Mutations in a minibinder against a Basidiomycota NAD(P)-binding domain-containing protein

The target was an NAD(P)-binding domain-containing protein from Basidiomycota.

Target sequence: MASASLSIFVVGGHGKVALHFTRLAAARGHKVFSLIRQPEHASDLPTGSSPDAVQPVIASLEQSSVSDLASLFTKYSSNVILFSAGAGGKGGVERTKAVDEQGAIKVFDAIEQSGIAKTQDFRRFLLVSAIDVRDKTKPPPSWYQKADLERSEKTRSAIGAYMDAKYAADKNLSGRSTFPWFVLRPGGLLDEPATGKVALGVHQSLVHSIPREDVAATLLEIAQLPKGQADGLMLDLLAGDKDIPTSVKEAVERGRTDFER

Starting binder: GELTVSELLLEAFDLFIEVYQEIKSRNENGGVSEERKERWKELIEEAQDFAIEVYDFFFLGEDDGTEEEAREMIEDFMEFVRDIREEVR

Here is the predicted structure of the unmutated complex.
Amino acid sequence: MASASLSIFVVGGHGKVALHFTRLAAARGHKVFSLIRQPEHASDLPTGSSPDAVQPVIASLEQSSVSDLASLFTKYSSNVILFSAGAGGKGGVERTKAVDEQGAIKVFDAIEQSGIAKTQDFRRFLLVSAIDVRDKTKPPPSWYQKADLERSEKTRSAIGAYMDAKYAADKNLSGRSTFPWFVLRPGGLLDEPATGKVALGVHQSLVHSIPREDVAATLLEIAQLPKGQADGLMLDLLAGDKDIPTSVKEAVERGRTDFER
Amino acid sequence: GELTVSELLLEAFDLFIEVYQEIKSRNENGGVSEERKERWKELIEEAQDFAIEVYDFFFLGEDDGTEEEAREMIEDFMEFVRDIREEVR
């Protein structure tokens, strides 16, 4: 049985999670097309076993049109599209809306306009969101314990507008049925070494964190799933005690999702 | 032991929410001019923008930030929040 080599398009290719993802994907024999804004960042991209395993795509998500992005997806025959872009710490709320919310929605529109999701080889779109992204007009989820409520209020009092932008993207995506998608909602990111062990699922505590490399490995495991698996799920991801392949298999088989309106 | 960047940021948010709640309490209990309420609202909004810049830059963004730079930005944020507290009191 031959494993399929994927064409993976990464939006936000210079982000730390995306760099780990790209390295791991190239090591698995996939081709990665990494969208980066600044040409000088191309030298930061990992290299694979061949010179064409990882290819920079120089463009600005903010300045690109829906048609520009759609053309890139068809040009590279993307099987998987990963959105792992963030504003990069400049411009505050307005830049977060432009990149994290509007940039994501632009990518959703581009997937639809491109027709790539109607091709037999397209597997899924992957969105990196965050834990505790939810409708602020509703009460907190009923399973939150006291520590979760305190963590949520603390975070939202300081960066609630950021959370709102992430929620707007998640909600927009949740209403789309024209292409298969999956949303990963990591807890607090760490630069610590990967453990290879996670907790992936619903109704999880907010008080835990996860190494960035384990997030990337989990995204790759999901990206590689056969077409038709994991569609329409939004799952929390935290450090845990179960290996990543088992965690992904079990979470997909349960089919529960952690997005409530 | 020395706090991780994540732990330090959460301590900074603890300080922020204390100041935020002090302002809400002062505004509700009266005796604060509308001019001062507006001033404090502006300061809180600036602090929130700063918190988003720190959070987005070092946890989610594309830019290469060192742990030392992250700690420095968090400390600057905390100093800004402490200055707000001094003005409120």

All structures and effects on binding described here were computed, and none was tested by experiment.

The first candidate, p.Ser6Leu + p.Asp56Asn, was predicted to strengthen binding greatly. In binder helix 1, Ser6 had only grazed target Leu189 and Leu190, whereas the larger, hydrophobic leucine rested against Gly188 and Leu190. In helix 2, Asp56 had hydrogen-bonded to the backbone of target Ala87 and Gly88, but sat near the target's negatively charged Asp100. Neutral asparagine hydrogen-bonded to target Thr96 instead. Better packing and relief of repulsion may both have helped, though their shares could not be separated. Both mutations were kept.

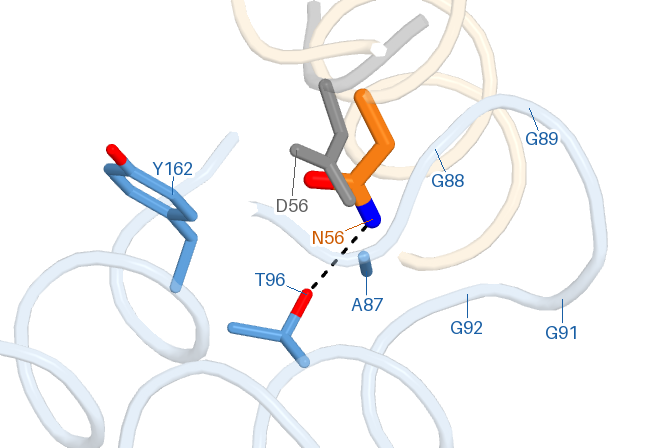
Binder p.Asp56Asn, with the old side chain in gray, the new one in orange and target residues, including Ala87, Gly88 and Thr96, in blue. Throughout, dashed lines are the polar contacts of just the one model drawn; the text counts only contacts that most of the models share.

Added to that design, p.Asp49Leu + p.Glu62Tyr was strongly disfavored by the calculation. Asp49 in binder helix 2 had hydrogen-bonded to the backbone of target Val93, and Glu62 in the following loop had formed a salt bridge with target Arg37. Leucine has no polar side chain and tyrosine no charge, which may explain the loss, but the candidate could not be placed reliably on the target.

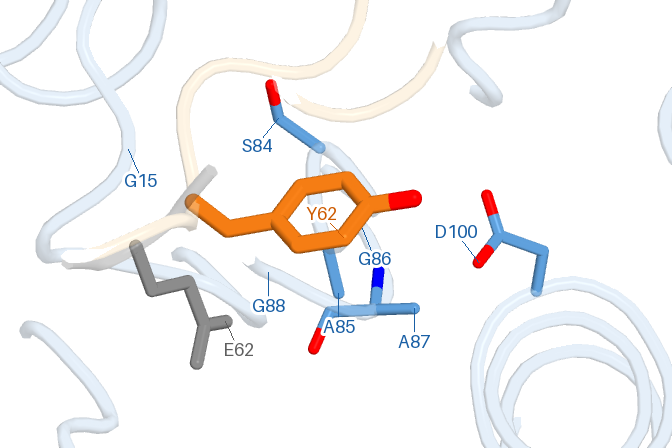
Binder p.Glu62Tyr laid onto the earlier design's pose, near target Gly15, Ser84 to Gly88 and Asp100.

Predicted affinity was much lower for p.Phe16Ile + p.Phe57Tyr. The ring of Phe16, in binder helix 1, had lain against target Ser157 and Ala158, while Phe57 in helix 2 had hardly reached target Gly89. No dependable binding geometry emerged. Shorter, branched isoleucine may have been a poor substitute for a flat ring, although the tyrosine could also have contributed.

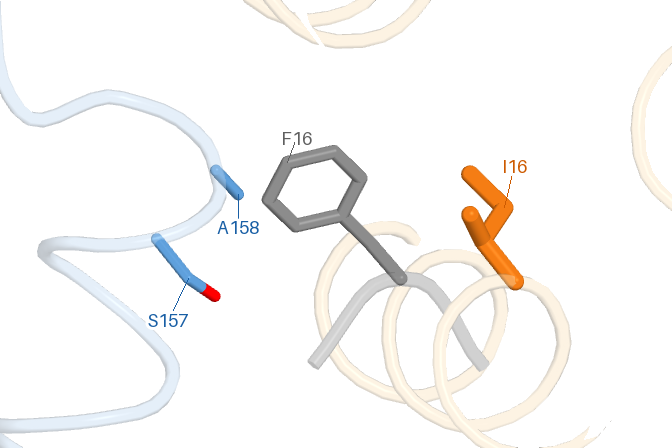
Binder p.Phe16Ile beside target Ser157 and Ala158.

The calculation favored p.Phe59Gln, which became the best design so far. Near the end of binder helix 2, Phe59 had hydrogen-bonded to target Arg212 through its backbone, an interaction that needs no ring. Glutamine lay against target Leu189, and binder Glu53 gained contacts with target Gly89 and Gly92, although the salt bridge from binder Asp63 to target Arg37 disappeared. A slimmer, flexible side chain may have let the helix settle better.

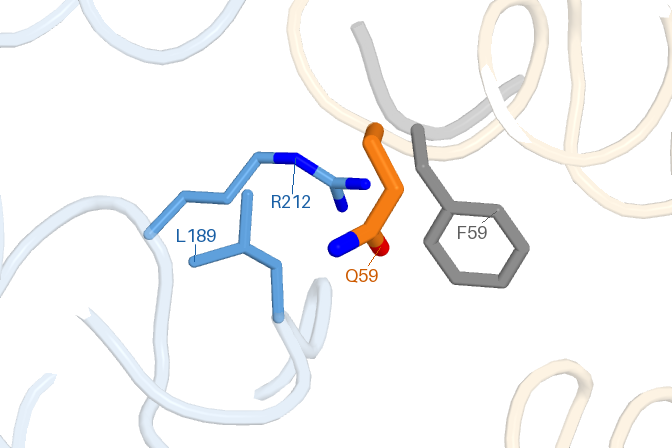
Binder p.Phe59Gln with target Leu189 and Arg212.

The pair p.Ala51Trp + p.Gln59Leu was predicted to be severely damaging. Ala51, in binder helix 2, had sat directly against target Ala158, and Gln59 against target Leu189. The modeled complex was too uncertain to reveal new contacts. Two touching alanines leave little space, so tryptophan was the likelier cause, but leucine was not tested alone.

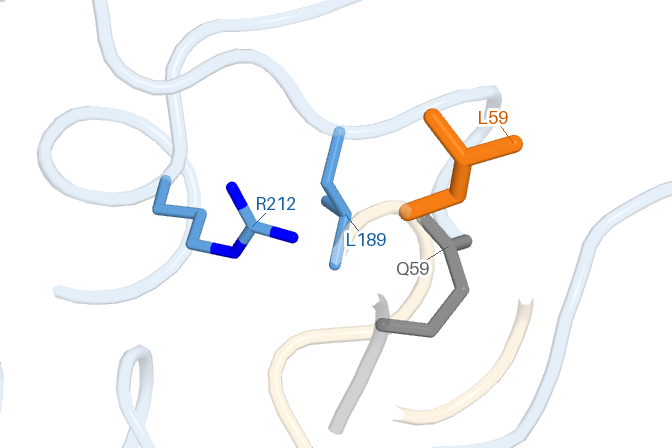
Binder p.Gln59Leu near target Leu189 and Arg212.

On its own, p.Phe16Arg was predicted to weaken binding greatly. It replaced the binder ring covering target Ser157 and Ala158 with a flexible, charged side chain, and no credible placement was found. That small, uncharged patch probably offered little to offset the cost of burying a charge.

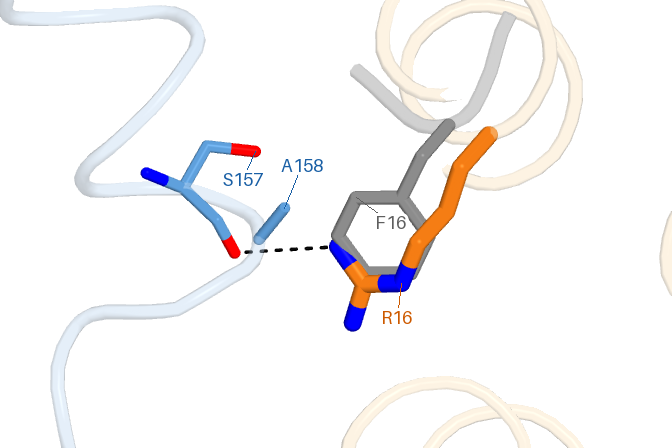
Binder p.Phe16Arg with target Ser157 and Ala158.

With p.Asp49Tyr + p.Gln59Tyr, predicted affinity was lower than for the best design so far. Binder Tyr49 lay against target Gly91 and Gly92, hydrogen-bonding to the backbone of Gly92 in place of Val93. Binder Tyr59 stayed against target Leu189 and added hydrogen bonds to the backbone of Gly187 and Leu189. However, binder Glu53 lost its packing against target Gly89 and Lys90 and its hydrogen bond to Gly92. The bulky rings may have made their own contacts at the expense of the fit along this glycine-rich loop.

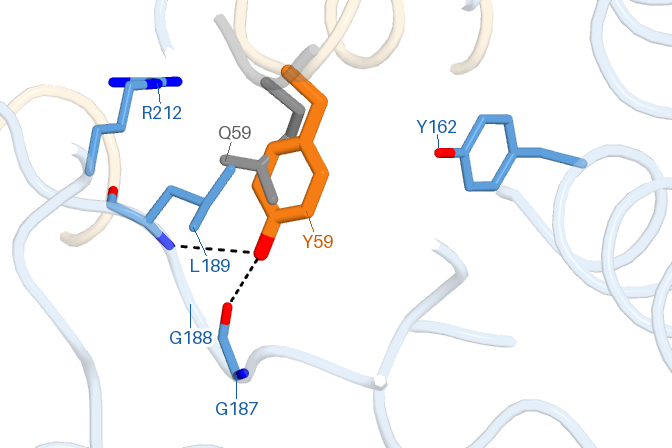
Binder p.Gln59Tyr among target Tyr162, Gly187 to Leu189 and Arg212.

The calculation disfavored p.Ile17Glu + p.Met73His. Ile17 in binder helix 1 had rested on target Glu153, Lys154 and Ser157. Glutamate kept only the packing against Lys154 and brought a negative charge close to Glu153, a plausible source of repulsion. Met73 in binder helix 3 had merely brushed target Gly89, and histidine made no lasting contact, though an effect on the binder's own fold could not be excluded.

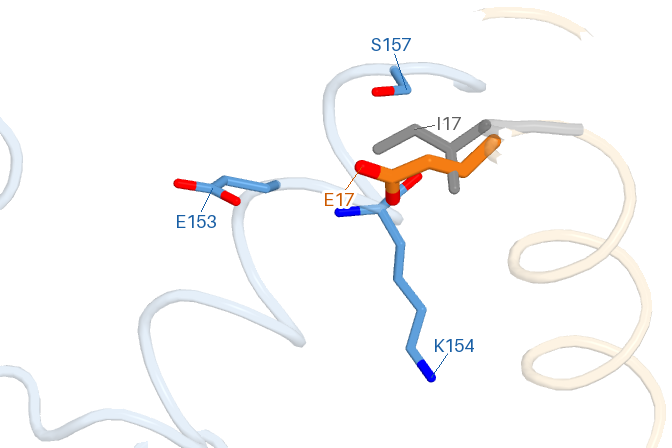
Binder p.Ile17Glu beside target Glu153, Lys154 and Ser157.

For p.Asp14Ala + p.Gln59Ile, predicted affinity was far lower. Alanine removed the charge with which Asp14, in binder helix 1, had formed a salt bridge to target Lys154. Isoleucine put a branched side chain where binder Gln59 had met target Leu189. With no trustworthy model of the complex, the loss could not be assigned to either mutation.

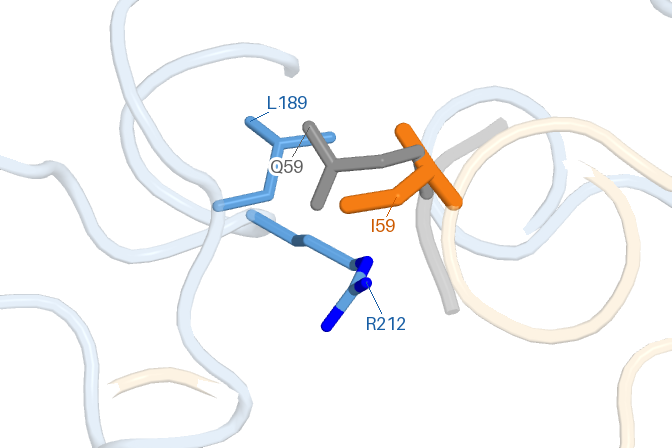
Binder p.Gln59Ile with target Leu189 and Arg212.

The candidate p.Phe16His + p.Asn56Phe was predicted to be highly damaging. Binder His16 still touched target Ser157 and Ala158, but with a smaller, more polar ring. Binder Phe56 spread across target Gly86 to Gly89, Thr96, Asp100 and Tyr162, giving up the hydrogen bond to Thr96. Binder Asp49 and Glu53 also lost their hydrogen bonds to the backbone of target Val93 and Gly92. Broader contact apparently could not replace these polar interactions.

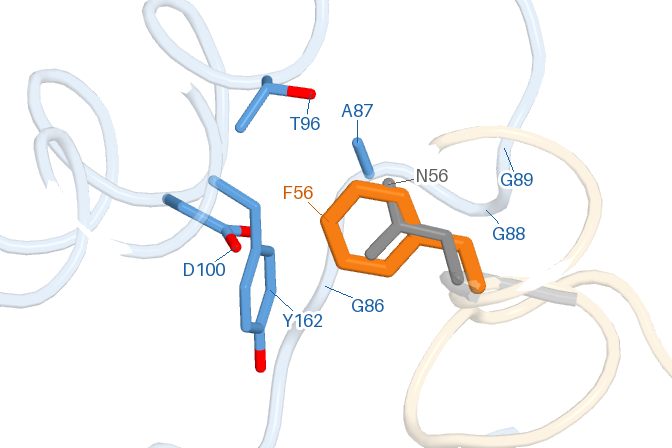
Binder p.Asn56Phe among target Gly86 to Gly89, Thr96, Asp100 and Tyr162.

The mutations p.Gln59Val + p.Gly61Asn were predicted to be tolerated, with essentially no change in binding. Valine lay against target Leu189 as glutamine had, and binder loop position 61 remained only loosely in touch with the target around Gly15, Lys16 and Gly88. Gains and losses in the rest of the binder loop may have balanced out. Neither mutation was carried forward.

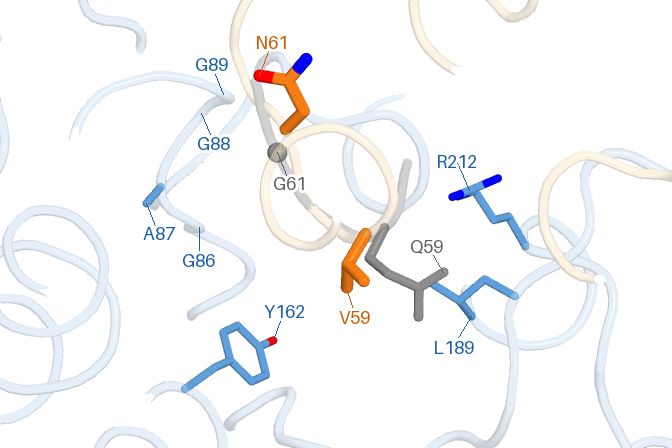
Binder p.Gln59Val + p.Gly61Asn with target Gly86 to Gly89, Tyr162, Leu189 and Arg212.

The single mutation p.Leu10Ile was predicted to weaken binding. Leu10 in binder helix 1 had reached both Arg151 and Lys154 of the target, whereas isoleucine touched only Arg151. The long stems of these charged residues offer hydrophobic surface, and branching closer to the backbone probably left isoleucine less able to span them.

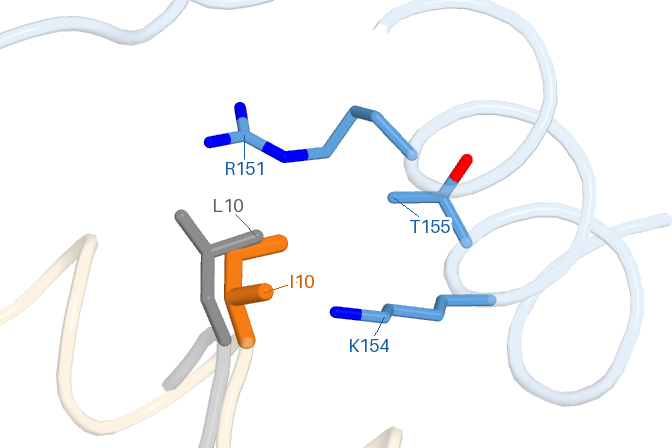
Binder p.Leu10Ile near target Arg151, Lys154 and Thr155.

Predicted affinity was higher with p.Ile17Tyr + p.Phe58Ala, and both mutations were kept. Binder Tyr17 preserved the packing against target Glu153, Lys154 and Ser157 and added a hydrogen bond to Glu153. A neutral donor plausibly suited that acidic neighbor better than glutamate had. In binder helix 2, Ala58 gave up the ring's contact with target Leu189 but retained its backbone hydrogen bond to Arg212. Binder Asp14 also gained a salt bridge with target Arg151, while helix 1 lost some packing against target Lys154. Neither mutation could be credited separately.

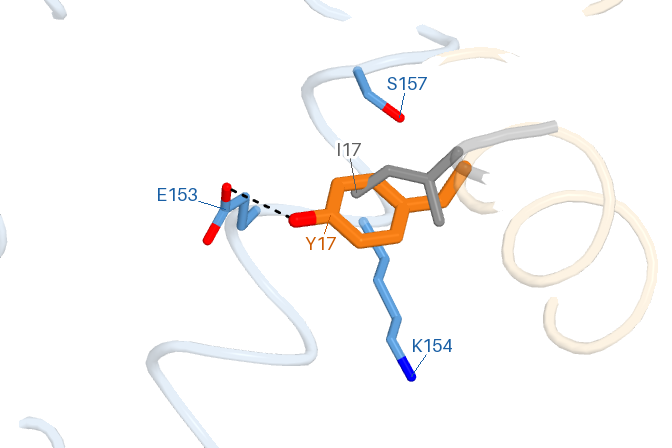
Binder p.Ile17Tyr with target Glu153, Lys154 and Ser157.

The combination p.Gln59Met + p.Asp64Gly was predicted to be advantageous and became the best design so far. Binder Met59 lost glutamine's hydrogen bond to the backbone of target Leu189, but its own backbone still bonded to target Arg212. In the binder loop, Gly64 shed aspartate's hydrogen bonds to target His14 and His41, along with a negative charge near target Asp44. New hydrogen bonds linked the backbone of binder Ala58 and Leu60 to target Lys16, and binder Glu62 to the backbone of target Gly15. Less repulsion and a more flexible loop may have allowed this, though methionine's part was not isolated.

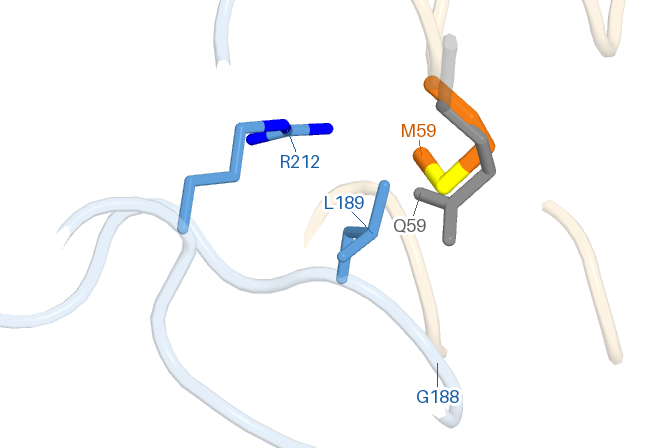
Binder p.Gln59Met beside target Gly188, Leu189 and Arg212.

The calculation strongly disfavored p.Ala51Tyr. Tyrosine reached target Ile159 as well as Ala158, but binder Leu6, Leu10 and Phe13 lost contact with target Gly188, Arg151 and Ile159, respectively. New salt bridges elsewhere did not compensate. The ring probably acted as a wedge that shifted helix 1, consistent with the earlier result involving tryptophan.

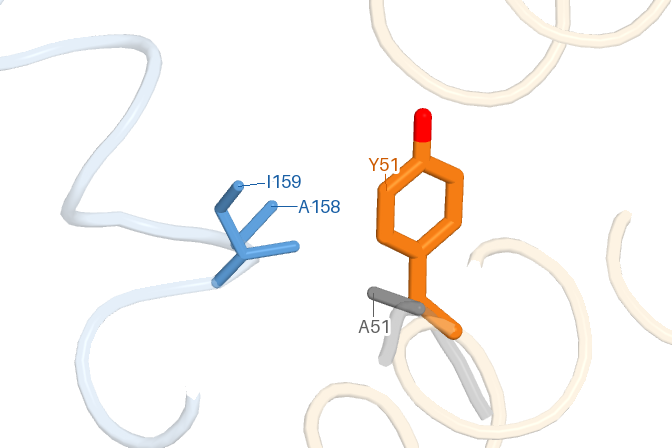
Binder p.Ala51Tyr with target Ala158 and Ile159.

Predicted affinity was about the same with p.Glu62Ser, which was not kept. Binder Ser62 retained the backbone hydrogen bond to target His14 but lost glutamate's packing against Gly12 and His14 and its hydrogen bond to Gly15. The salt bridge from binder Asp63 to target Arg37 also disappeared. The contacts did not explain why these losses cost so little.

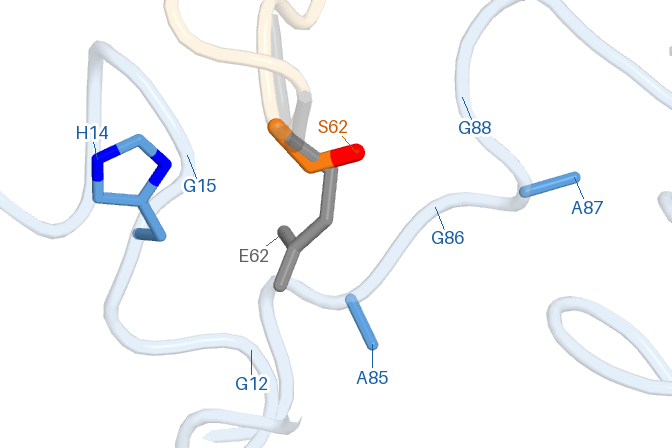
Binder p.Glu62Ser near target Gly12, His14, Gly15 and Ala85 to Gly88.

The best design overall carried p.Ser6Leu + p.Ile17Tyr + p.Asp56Asn + p.Phe58Ala + p.Phe59Met + p.Asp64Gly. Its predicted affinity was far higher than that of the starting binder, and its interface was modeled with confidence.

Final binder: GELTVLELLLEAFDLFYEVYQEIKSRNENGGVSEERKERWKELIEEAQDFAIEVYNFAMLGEDGGTEEEAREMIEDFMEFVRDIREEVR

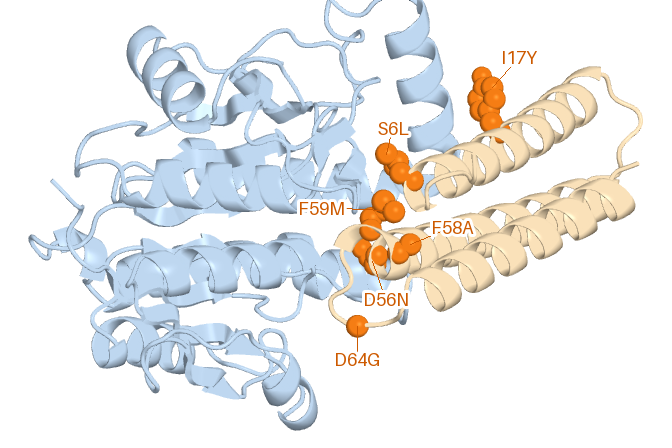
The whole final complex, with the target in pale blue, the binder in pale orange and side chains that differ from the start as orange spheres.

Along binder helix 1, the predictions favored hydrophobic and aromatic side chains: Leu6 against target Gly188 and Leu190, Leu10 against Arg151, Phe16 over Ser157 and Ala158, and Tyr17 hydrogen-bonding to Glu153. On helix 2 they favored a small residue at 51, opposite target Ala158, and polar side chains at 49, 53 and 56 for the target's glycine-rich loop and Thr96, with 56 uncharged. Binder Phe13, Ile52 and Tyr55 surrounded target Ile159 but were never varied. From binder position 58 into the loop, much of the contact ran through the backbone to target His14, Lys16 and Arg212, and the favored designs needed no rings at 58 or 59.

The calculations argued against bulk at binder position 51, isoleucine at 10, replacing Phe16, and acidic groups close to target Glu153, Asp100 or Asp44. Candidates that put large, less polar side chains at 49 or 56, or removed the charge of binder Asp14, were also disfavored. The evidence was firmest at positions 10, 16 and 51, where single mutations isolated the predicted loss.